An isoleucine, the last residue of its chain, marks one edge of this site on a bacterial hydrogenase maturation protease. Beside it, a helix and several strands present a largely nonpolar surface, bordered by glutamates and a proline-rich loop.

The target sequence: MKSPAPNQPDPRVVILGVGNELNGDDRAGVAVAEFLQAQLNNPRFLVLNGGNAPENYVGKVIKFAPQVVLLIDAADLGEPPGAVRLVEWDETQGLSASTHSLPPSVMAKYLIAELGCQVLVLAIQAGSLELMQPLTPPVAQAVGEIVETLSQI

The starting binder: MSQKEKVRRTLRKLFLKILIILADDFGGKNEYSEKVLKKFKAIFKAAGVPEEEIEEFERLFYEAFGR

Predicted starting complex, target first:
């Protein structure tokens, strides 16, 4: 049943933040990734700032060989700004708050085919997408809650 | 319920999903997943999460592997 494990990989998770850092709340996922990169010190986790081109990190994700890839992205959930929802990768169609170079569902299908991993999406309801503006207060608060919680892993 | 509390509940669901996926990868309960489960229970207790919700979290974890 269980193997002796000197060569068995430890459980691994990738956290991949996505978003356009110039477009207000659309950078919420990038903000989470940046804060976690500074605070999370657990070798079972790889935190990546994917920006608006997360597909550029697919090679790194595959090399890390995670069981779980967690995408963090701003979305239009039809909820108040700063609401957070855990969604399945195949339920994300039409939810993205910004244009990405590759839809998250396409990247998720590729990673699943290559790794057999599971892909989860943590979606943050954007309030404002205005160019060159900081995160709106409710979205910044949600980012803070996510970072505080995830950094304790 | 406040939005802060709603966010925190969503994150607890996320943690449960991640913990189950990682434990299942090794054919169920193992030393690593037990350590992570114990850590999360302590964090939830310190944050004031009601005991019955912590017990439900633990029950759902073991149900994924023990039934």
């Amino acid at each position: 049943m269980k193997s002796p494990a000197p060569n068995q990989p430890d459980p691994r998770v990738v956290i991949l933040g996505v978003g356009n850092e110039l477009n207000g709340d659309d950078r919420a996922g990038v903000a989470v990734a940046e804060f976690l990169q500074a605070q999370l010190n657990n070798p079972r986790f790889l935190v990546l700032n994917g920006g608006n081109a997360p597909e550029n990190y697919v090679g790194k994700v595959i090399k890390f060989a995670p069981q779980v890839v967690l995408l963090i992205d701003a979305a239009d959930l039809g909820e108040p700004p700063g609401a957070v929802r855990l969604v399945e990768w195949d339920e994300t169609q039409g939810l993205s708050a910004s244009t990405h170079s590759l839809p998250p569902s396409v990247m998720a299908k590729y990673l699943i085919a290559e790794l057999g991993c599971q892909v989860l999406v943590l979606a943050i309801q954007a309030g404002s997408l205005e160019l060159m503006q900081p995160l709106t207060p409710p979205v910044a608060q949600a980012v803070g809650e996510i970072v505080e919680t995830l950094s304790q892993i | 319920m406040s939005q802060k509390e709603k966010v925190r509940r969503t994150l607890r669901k996320l943690f449960l999903k991640i913990l189950i996926i990682l434990a299942d990868d090794f054919g169920g309960k193992n030393e690593y997943s037990e350590k992570v489960l114990k850590k999360f229970k302590a964090i939830f207790k310190a944050a004031g999460v009601p005991e019955e919700e912590i017990e439900e979290f633990e029950r759902l974890f073991y149900e994924a592997f023990g039934r």

The binder laid its first helix along this surface, while the following loop and second helix reached the target's N-terminal loop and that final isoleucine, I153. Every structure and binding outcome here was computed, and none was measured. Swaps always refer to binder residues.

## Variant 1: L14W, F15W, K29R

Binder L14 rested against target L70, L86 and L122, and F15 against target T149, L150 and I153; K29 had no lasting partner. Together, the swaps rendered the binder far less potent in prediction. No reliable pose emerged. Two tryptophans may have overfilled the interface, though no single swap could be blamed.

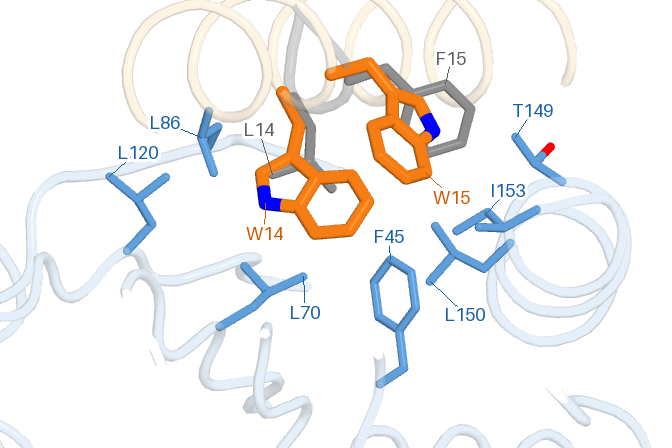
L14W and F15W near target L70, L86, L150 and I153, with old side chains gray, new ones orange and target residues blue. These views use one predicted model apiece and draw its polar contacts as dashes; some don't hold up in repeat predictions, and the text doesn't count them.

## Variant 2: L11Y, F15L, D25Y

Binder L11 lay against target L122, I146 and T149, beside F15, while D25 touched target Q67. Judged against the starting design, this variant's predicted hold was much looser. Its placement was uncertain. Tyrosine might have crowded a nonpolar hollow while leucine underfilled the neighboring one.

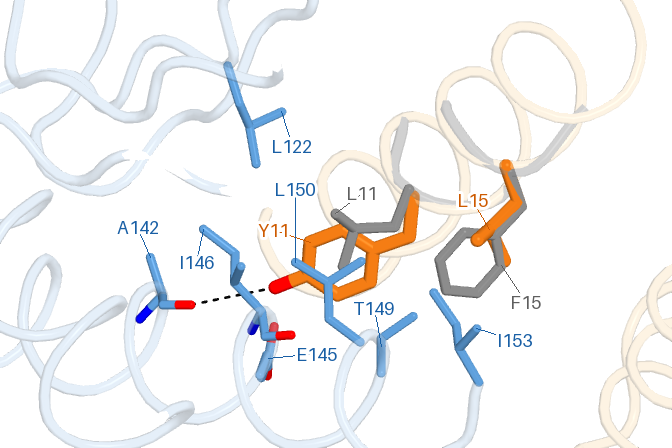
L11Y and F15L near target L122, I146, T149 and I153.

## Variant 3: Q3R

Early in the first helix, Q3 touched target G82 and hydrogen-bonded to the backbone of target P81. Placed in the starting design, Q3R left predicted binding about where it was. Arginine kept G82, reached target P138 and hydrogen-bonded to target Q141, perhaps just trading one peripheral bond for another.

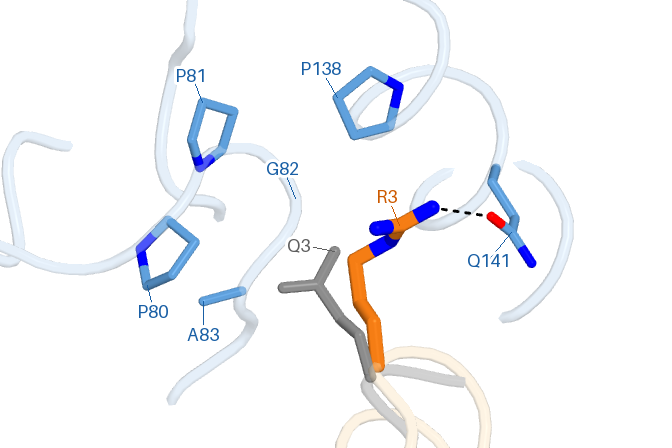
Q3R near target P81, G82, P138 and Q141.

## Variant 4: K13L

K13, on the first helix, had no steady contact with the target. Predicted binding under K13L was preserved. Leucine reached target L86, but this extra nonpolar contact apparently added little, and the starting design remained the best so far.

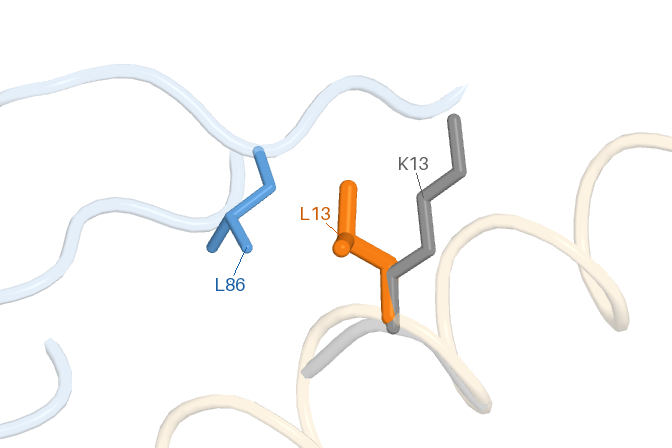
K13L beside target L86.

## Variant 5: L22F, F26Y, F40Y

Binder L22 touched target P11, V13 and Q67, the loop residue F26 lay along target Q8, D10 and P11, and F40 met target I153. This variant's predicted affinity rose above that of the starting design, and all three swaps were carried forward.

F22 covered target P11 and V13, Y26 touched target Q8 and P11 and hydrogen-bonded to the backbone of target P9, and Y40 stayed on target I153. Flat rings pack well against proline, and the hydrogen bond may have helped, but the credit belonged to the trio.

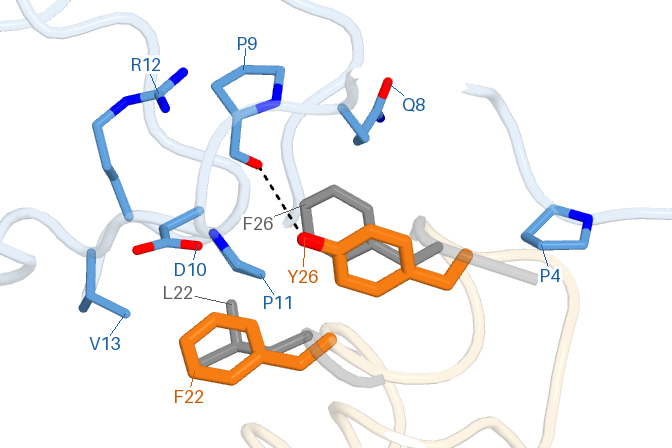
F26Y and L22F near target Q8, P9, P11 and V13.

## Variant 6: K4Q, Y32V

Binder K4 lay against target E145. Y32, on the second helix, touched target P11 and R44 and hydrogen-bonded to the latter. With both swaps introduced, computed affinity fell. Q4 shifted to a hydrogen bond with target Q141, while V32 had no steady contact. Valine was probably too short, though losing a positive charge near glutamate could also have mattered.

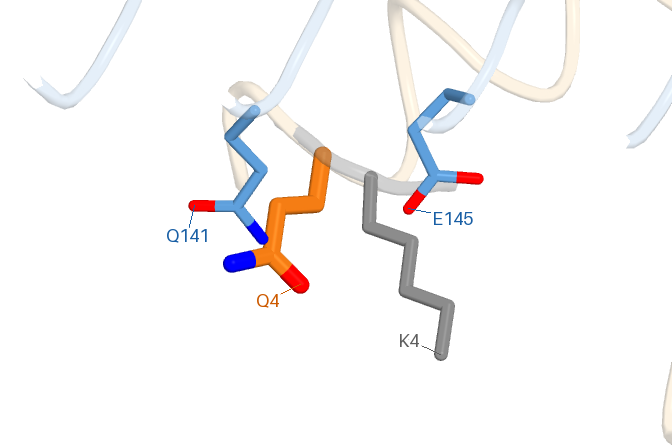
K4Q near target Q141 and E145.

## Variant 7: Y26L, Y32L

Binder Y26 and Y32 both rested on target P11, and hydrogen-bonded to target P9 and R44 respectively. Replacing them with leucine rendered the binder far less potent in the model. Neither leucine kept a steady contact, and binder K39 and Y40 lost interactions with target I153. The rings may have braced this whole side of the interface.

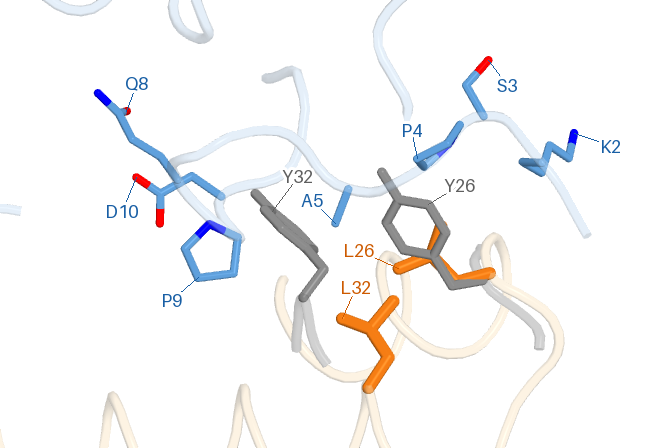
Y26L and Y32L near target Q8, P9 and D10.

## Variant 8: F15H

Binder F15 spanned target T149, L150 and I153. Judged against the best design so far, the F15H variant's modelled hold was looser. Histidine retained only I153, and binder Y26 and Y32 slipped off target P11. Since this swap came alone, it was good evidence that a smaller, more polar ring suited the patch poorly.

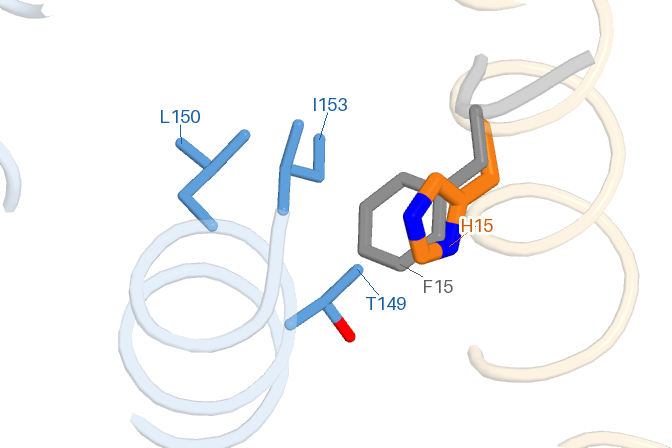
F15H near target T149, L150 and I153.

## Variant 9: Q3R, F15K, K17H

Binder Q3 touched target G82, F15 occupied its nonpolar patch, and K17 lay across target L86 and L120 while forming a salt bridge with target E88. Placed in the best design so far, these swaps shifted predicted binding very unfavorably. The model gave no dependable pose. Q3R had been tolerated earlier, so burying a charge at position 15 or losing the salt bridge seemed likelier causes.

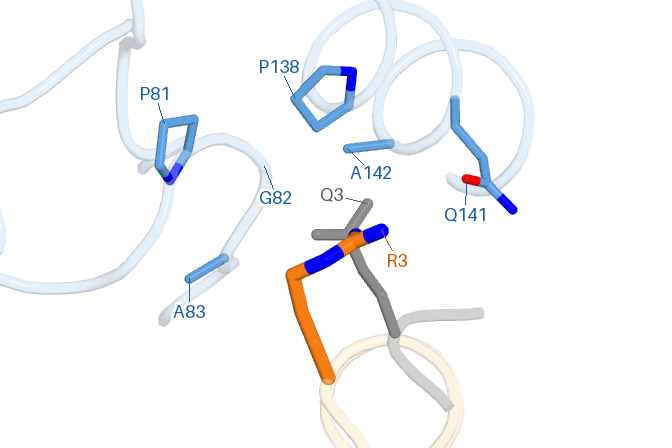
Q3R near target P81, G82, P138 and Q141.

## Variant 10: R8K, T10K, F22P

Binder R8 formed a salt bridge with target E145, T10 touched target V84 and R85 and hydrogen-bonded to the V84 backbone, and F22 covered target P11 and V13. Predicted binding under these swaps was severely impaired. No trustworthy pose remained to inspect. Proline, lacking a backbone NH, may have disrupted the helix, and K10 may have been repelled by target R85.

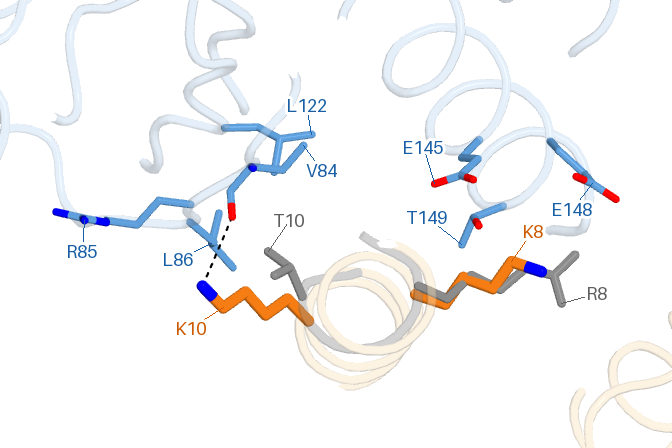
T10K and R8K near target V84, R85, E145 and E148.

## Variant 11: K13L

In the best design so far, K13 only grazed target L86. The K13L variant's affinity was predicted to stay level with that design. Leucine again settled against L86, probably too near the rim of the interface to matter, and the swap was not kept.

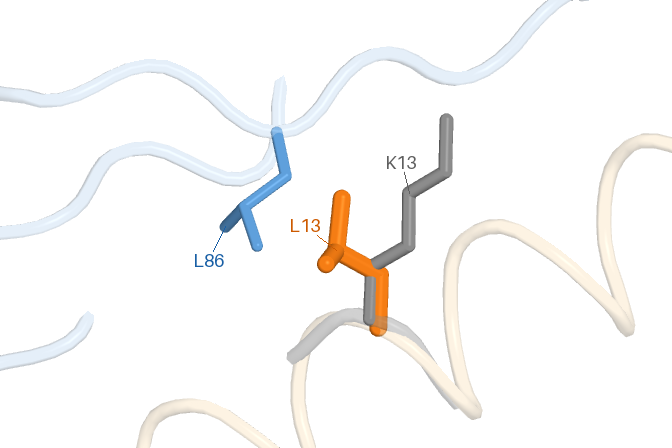
K13L next to target L86.

## Variant 12: I18M

I18, on the first helix, brushed target V13 and I153. With I18M introduced, computed affinity rose, and this became the best design so far. Methionine made only faint contact with target V68, while binder Y32 gained target D10. These contacts hardly explained the gain; a flexible, unbranched side chain may have let its neighbors settle.

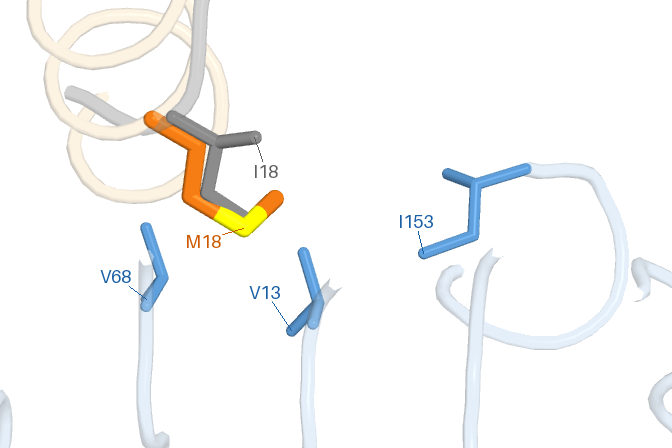
I18M among target V13, V68 and I153.

## Variant 13: Y32F, V36Q

On the second helix, Y32 now touched target D10 and P11, while V36 had no regular partner. The two swaps rendered the binder more potent in prediction, and both were kept. F32 held those contacts and also packed against target R44, which Q36 just grazed; binder Y26 lost target P4. The ring at position 32 thus seemed more important than its hydroxyl, although neither swap was tried alone.

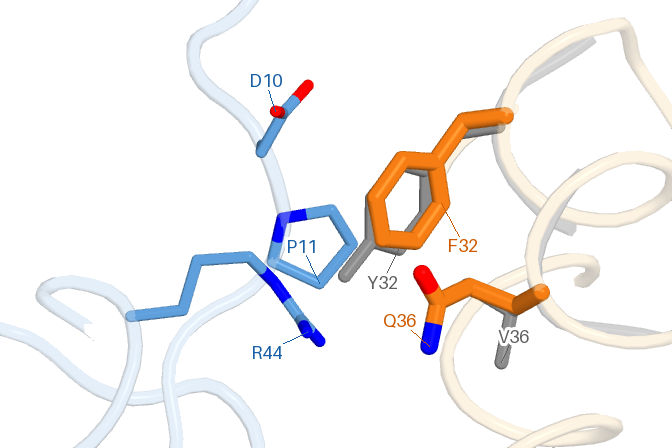
Y32F and V36Q near target D10, P11 and R44.

## Variant 14: K13L

Binder K13 still only skimmed target L86. Judged against the best design so far, the K13L variant's predicted hold was neither firmer nor looser. Leucine packed on L86, and binder K17 moved from target L120 to L86. This edge position seemed indifferent to the choice, and lysine stayed.

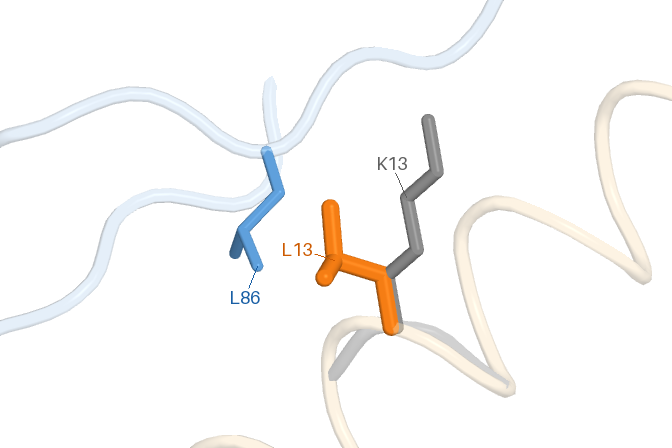
K13L alongside target L86.

## Variant 15: Q3R, V7T, A23I

Binder Q3 touched target G82 and hydrogen-bonded to the backbones of target P81 and A83. V7 rested on target V84, and A23 had no steady partner. Placed in the best design so far, the swaps shifted predicted binding sharply for the worse.

R3 touched target G82 and A83 without those hydrogen bonds, T7 stayed on target V84, and I23 remained out of contact. Threonine is more polar than valine and may have suited V84 less, but the contacts did not account for so large a loss.

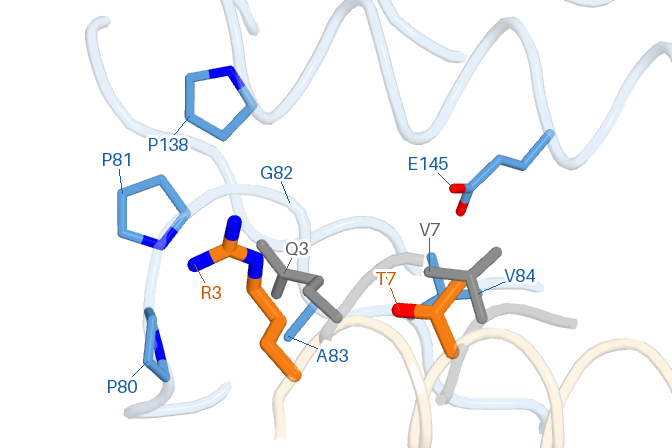
Q3R and V7T near target P81, G82, A83 and V84.

## Variant 16: R8L, T10A, R67L

Binder R8 paired with target E145, and T10 touched target V84 and R85, hydrogen-bonding to the V84 backbone. The binder's terminal R67 had no lasting contact. Predicted binding under these swaps was improved, and all three were carried forward.

L8 packed against target E145, A10 kept target V84, and L67 stayed free. Binder Q3 moved toward target P138 and Q141, hydrogen-bonding to the P138 backbone. The lost salt bridge and threonine hydrogen bond were apparently dispensable in this combination. Alanine favors helices, and its small size may have let the helix reseat.

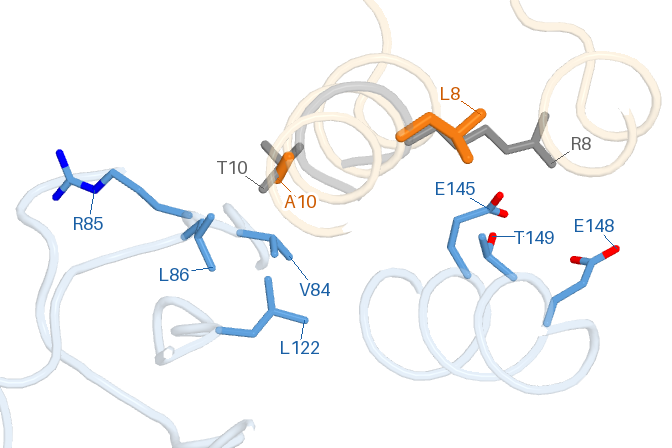
T10A and R8L near target V84, R85 and E145.

## Variant 17: V7I

Binder V7 sat among target V84, A142 and E145. The V7I variant's affinity was expected to stay level with the best design so far. Isoleucine met the same three residues, suggesting that its extra carbon fitted but added little. Valine was retained.

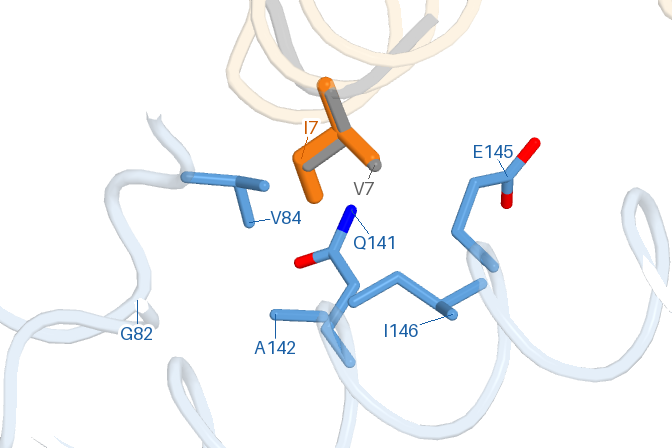
V7I among target V84, A142 and E145.

## Variant 18: F15I, F22Y

Binder F15 lay across target T149, L150 and I153, and F22 across target P11 and V13. With both swaps introduced, modelled affinity fell steeply. I15 kept only target I153, Y22 merely brushed target R44, and binder D25 lost target Q67. Isoleucine probably underfilled its patch, and the new hydroxyl may have been unwelcome beside target V13, though the two effects could not be separated.

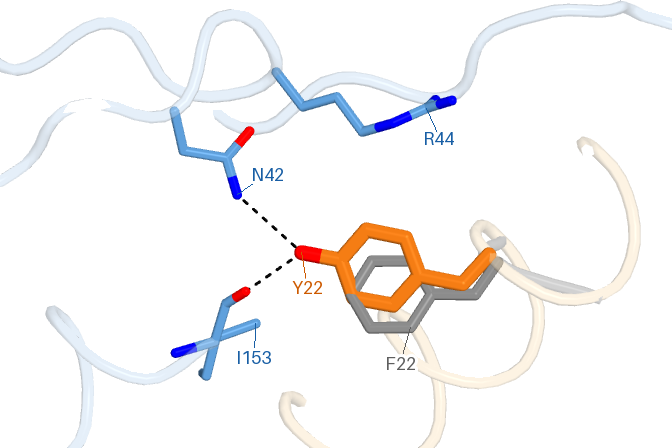
F22Y near target N42, R44 and I153, with the previous binder superimposed on the variant's pose.

## What the target wanted

Variant 16 was the best overall, with a confidently modelled interface and far better predicted binding than the start. It carried R8L, T10A, I18M, L22F, F26Y, Y32F, V36Q, F40Y and R67L.

Its sequence: MSQKEKVLRALRKLFLKMLIIFADDYGGKNEFSEKQLKKYKAIFKAAGVPEEEIEEFERLFYEAFGL

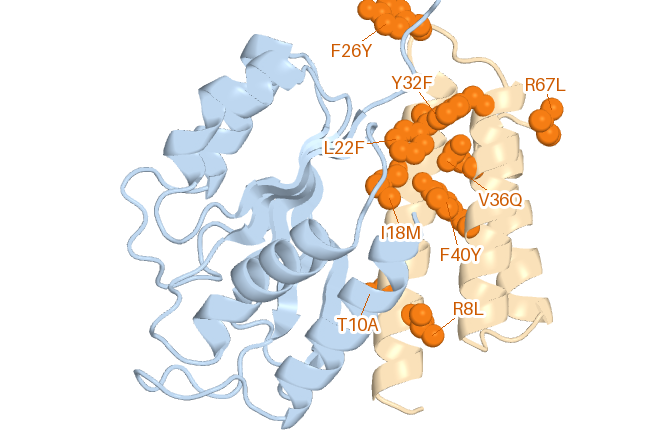
The final complex, with the target pale blue, the binder pale orange and side chains that differ from the start as orange spheres.

The predictions favored a nonpolar face on the binder's first helix: valine or isoleucine at 7 against target V84, leucines at 11 and 14 against target I146, L122, L70 and L86, and phenylalanine at 15 across target T149, L150 and I153. Every variant replacing F15 fared worse, although only histidine was tried alone. Methionine was preferred to isoleucine at 18.

They also favored aromatic binder residues around the target's N-terminal loop, with F22 on P11 and V13, Y26 on Q8, and F32 on D10, P11 and R44. Binder K39 and Y40 met target I153, and binder K17 kept its salt bridge to target E88. Leucine at 8 and alanine at 10 did well together with L67, while leucine at 13 brought no gain.

Judging mostly from combined swaps, the predictions argued against larger rings at 11, 14 and 15, polar or smaller side chains at 15, proline or tyrosine at 22, and aliphatic replacements for the rings at 26 and 32.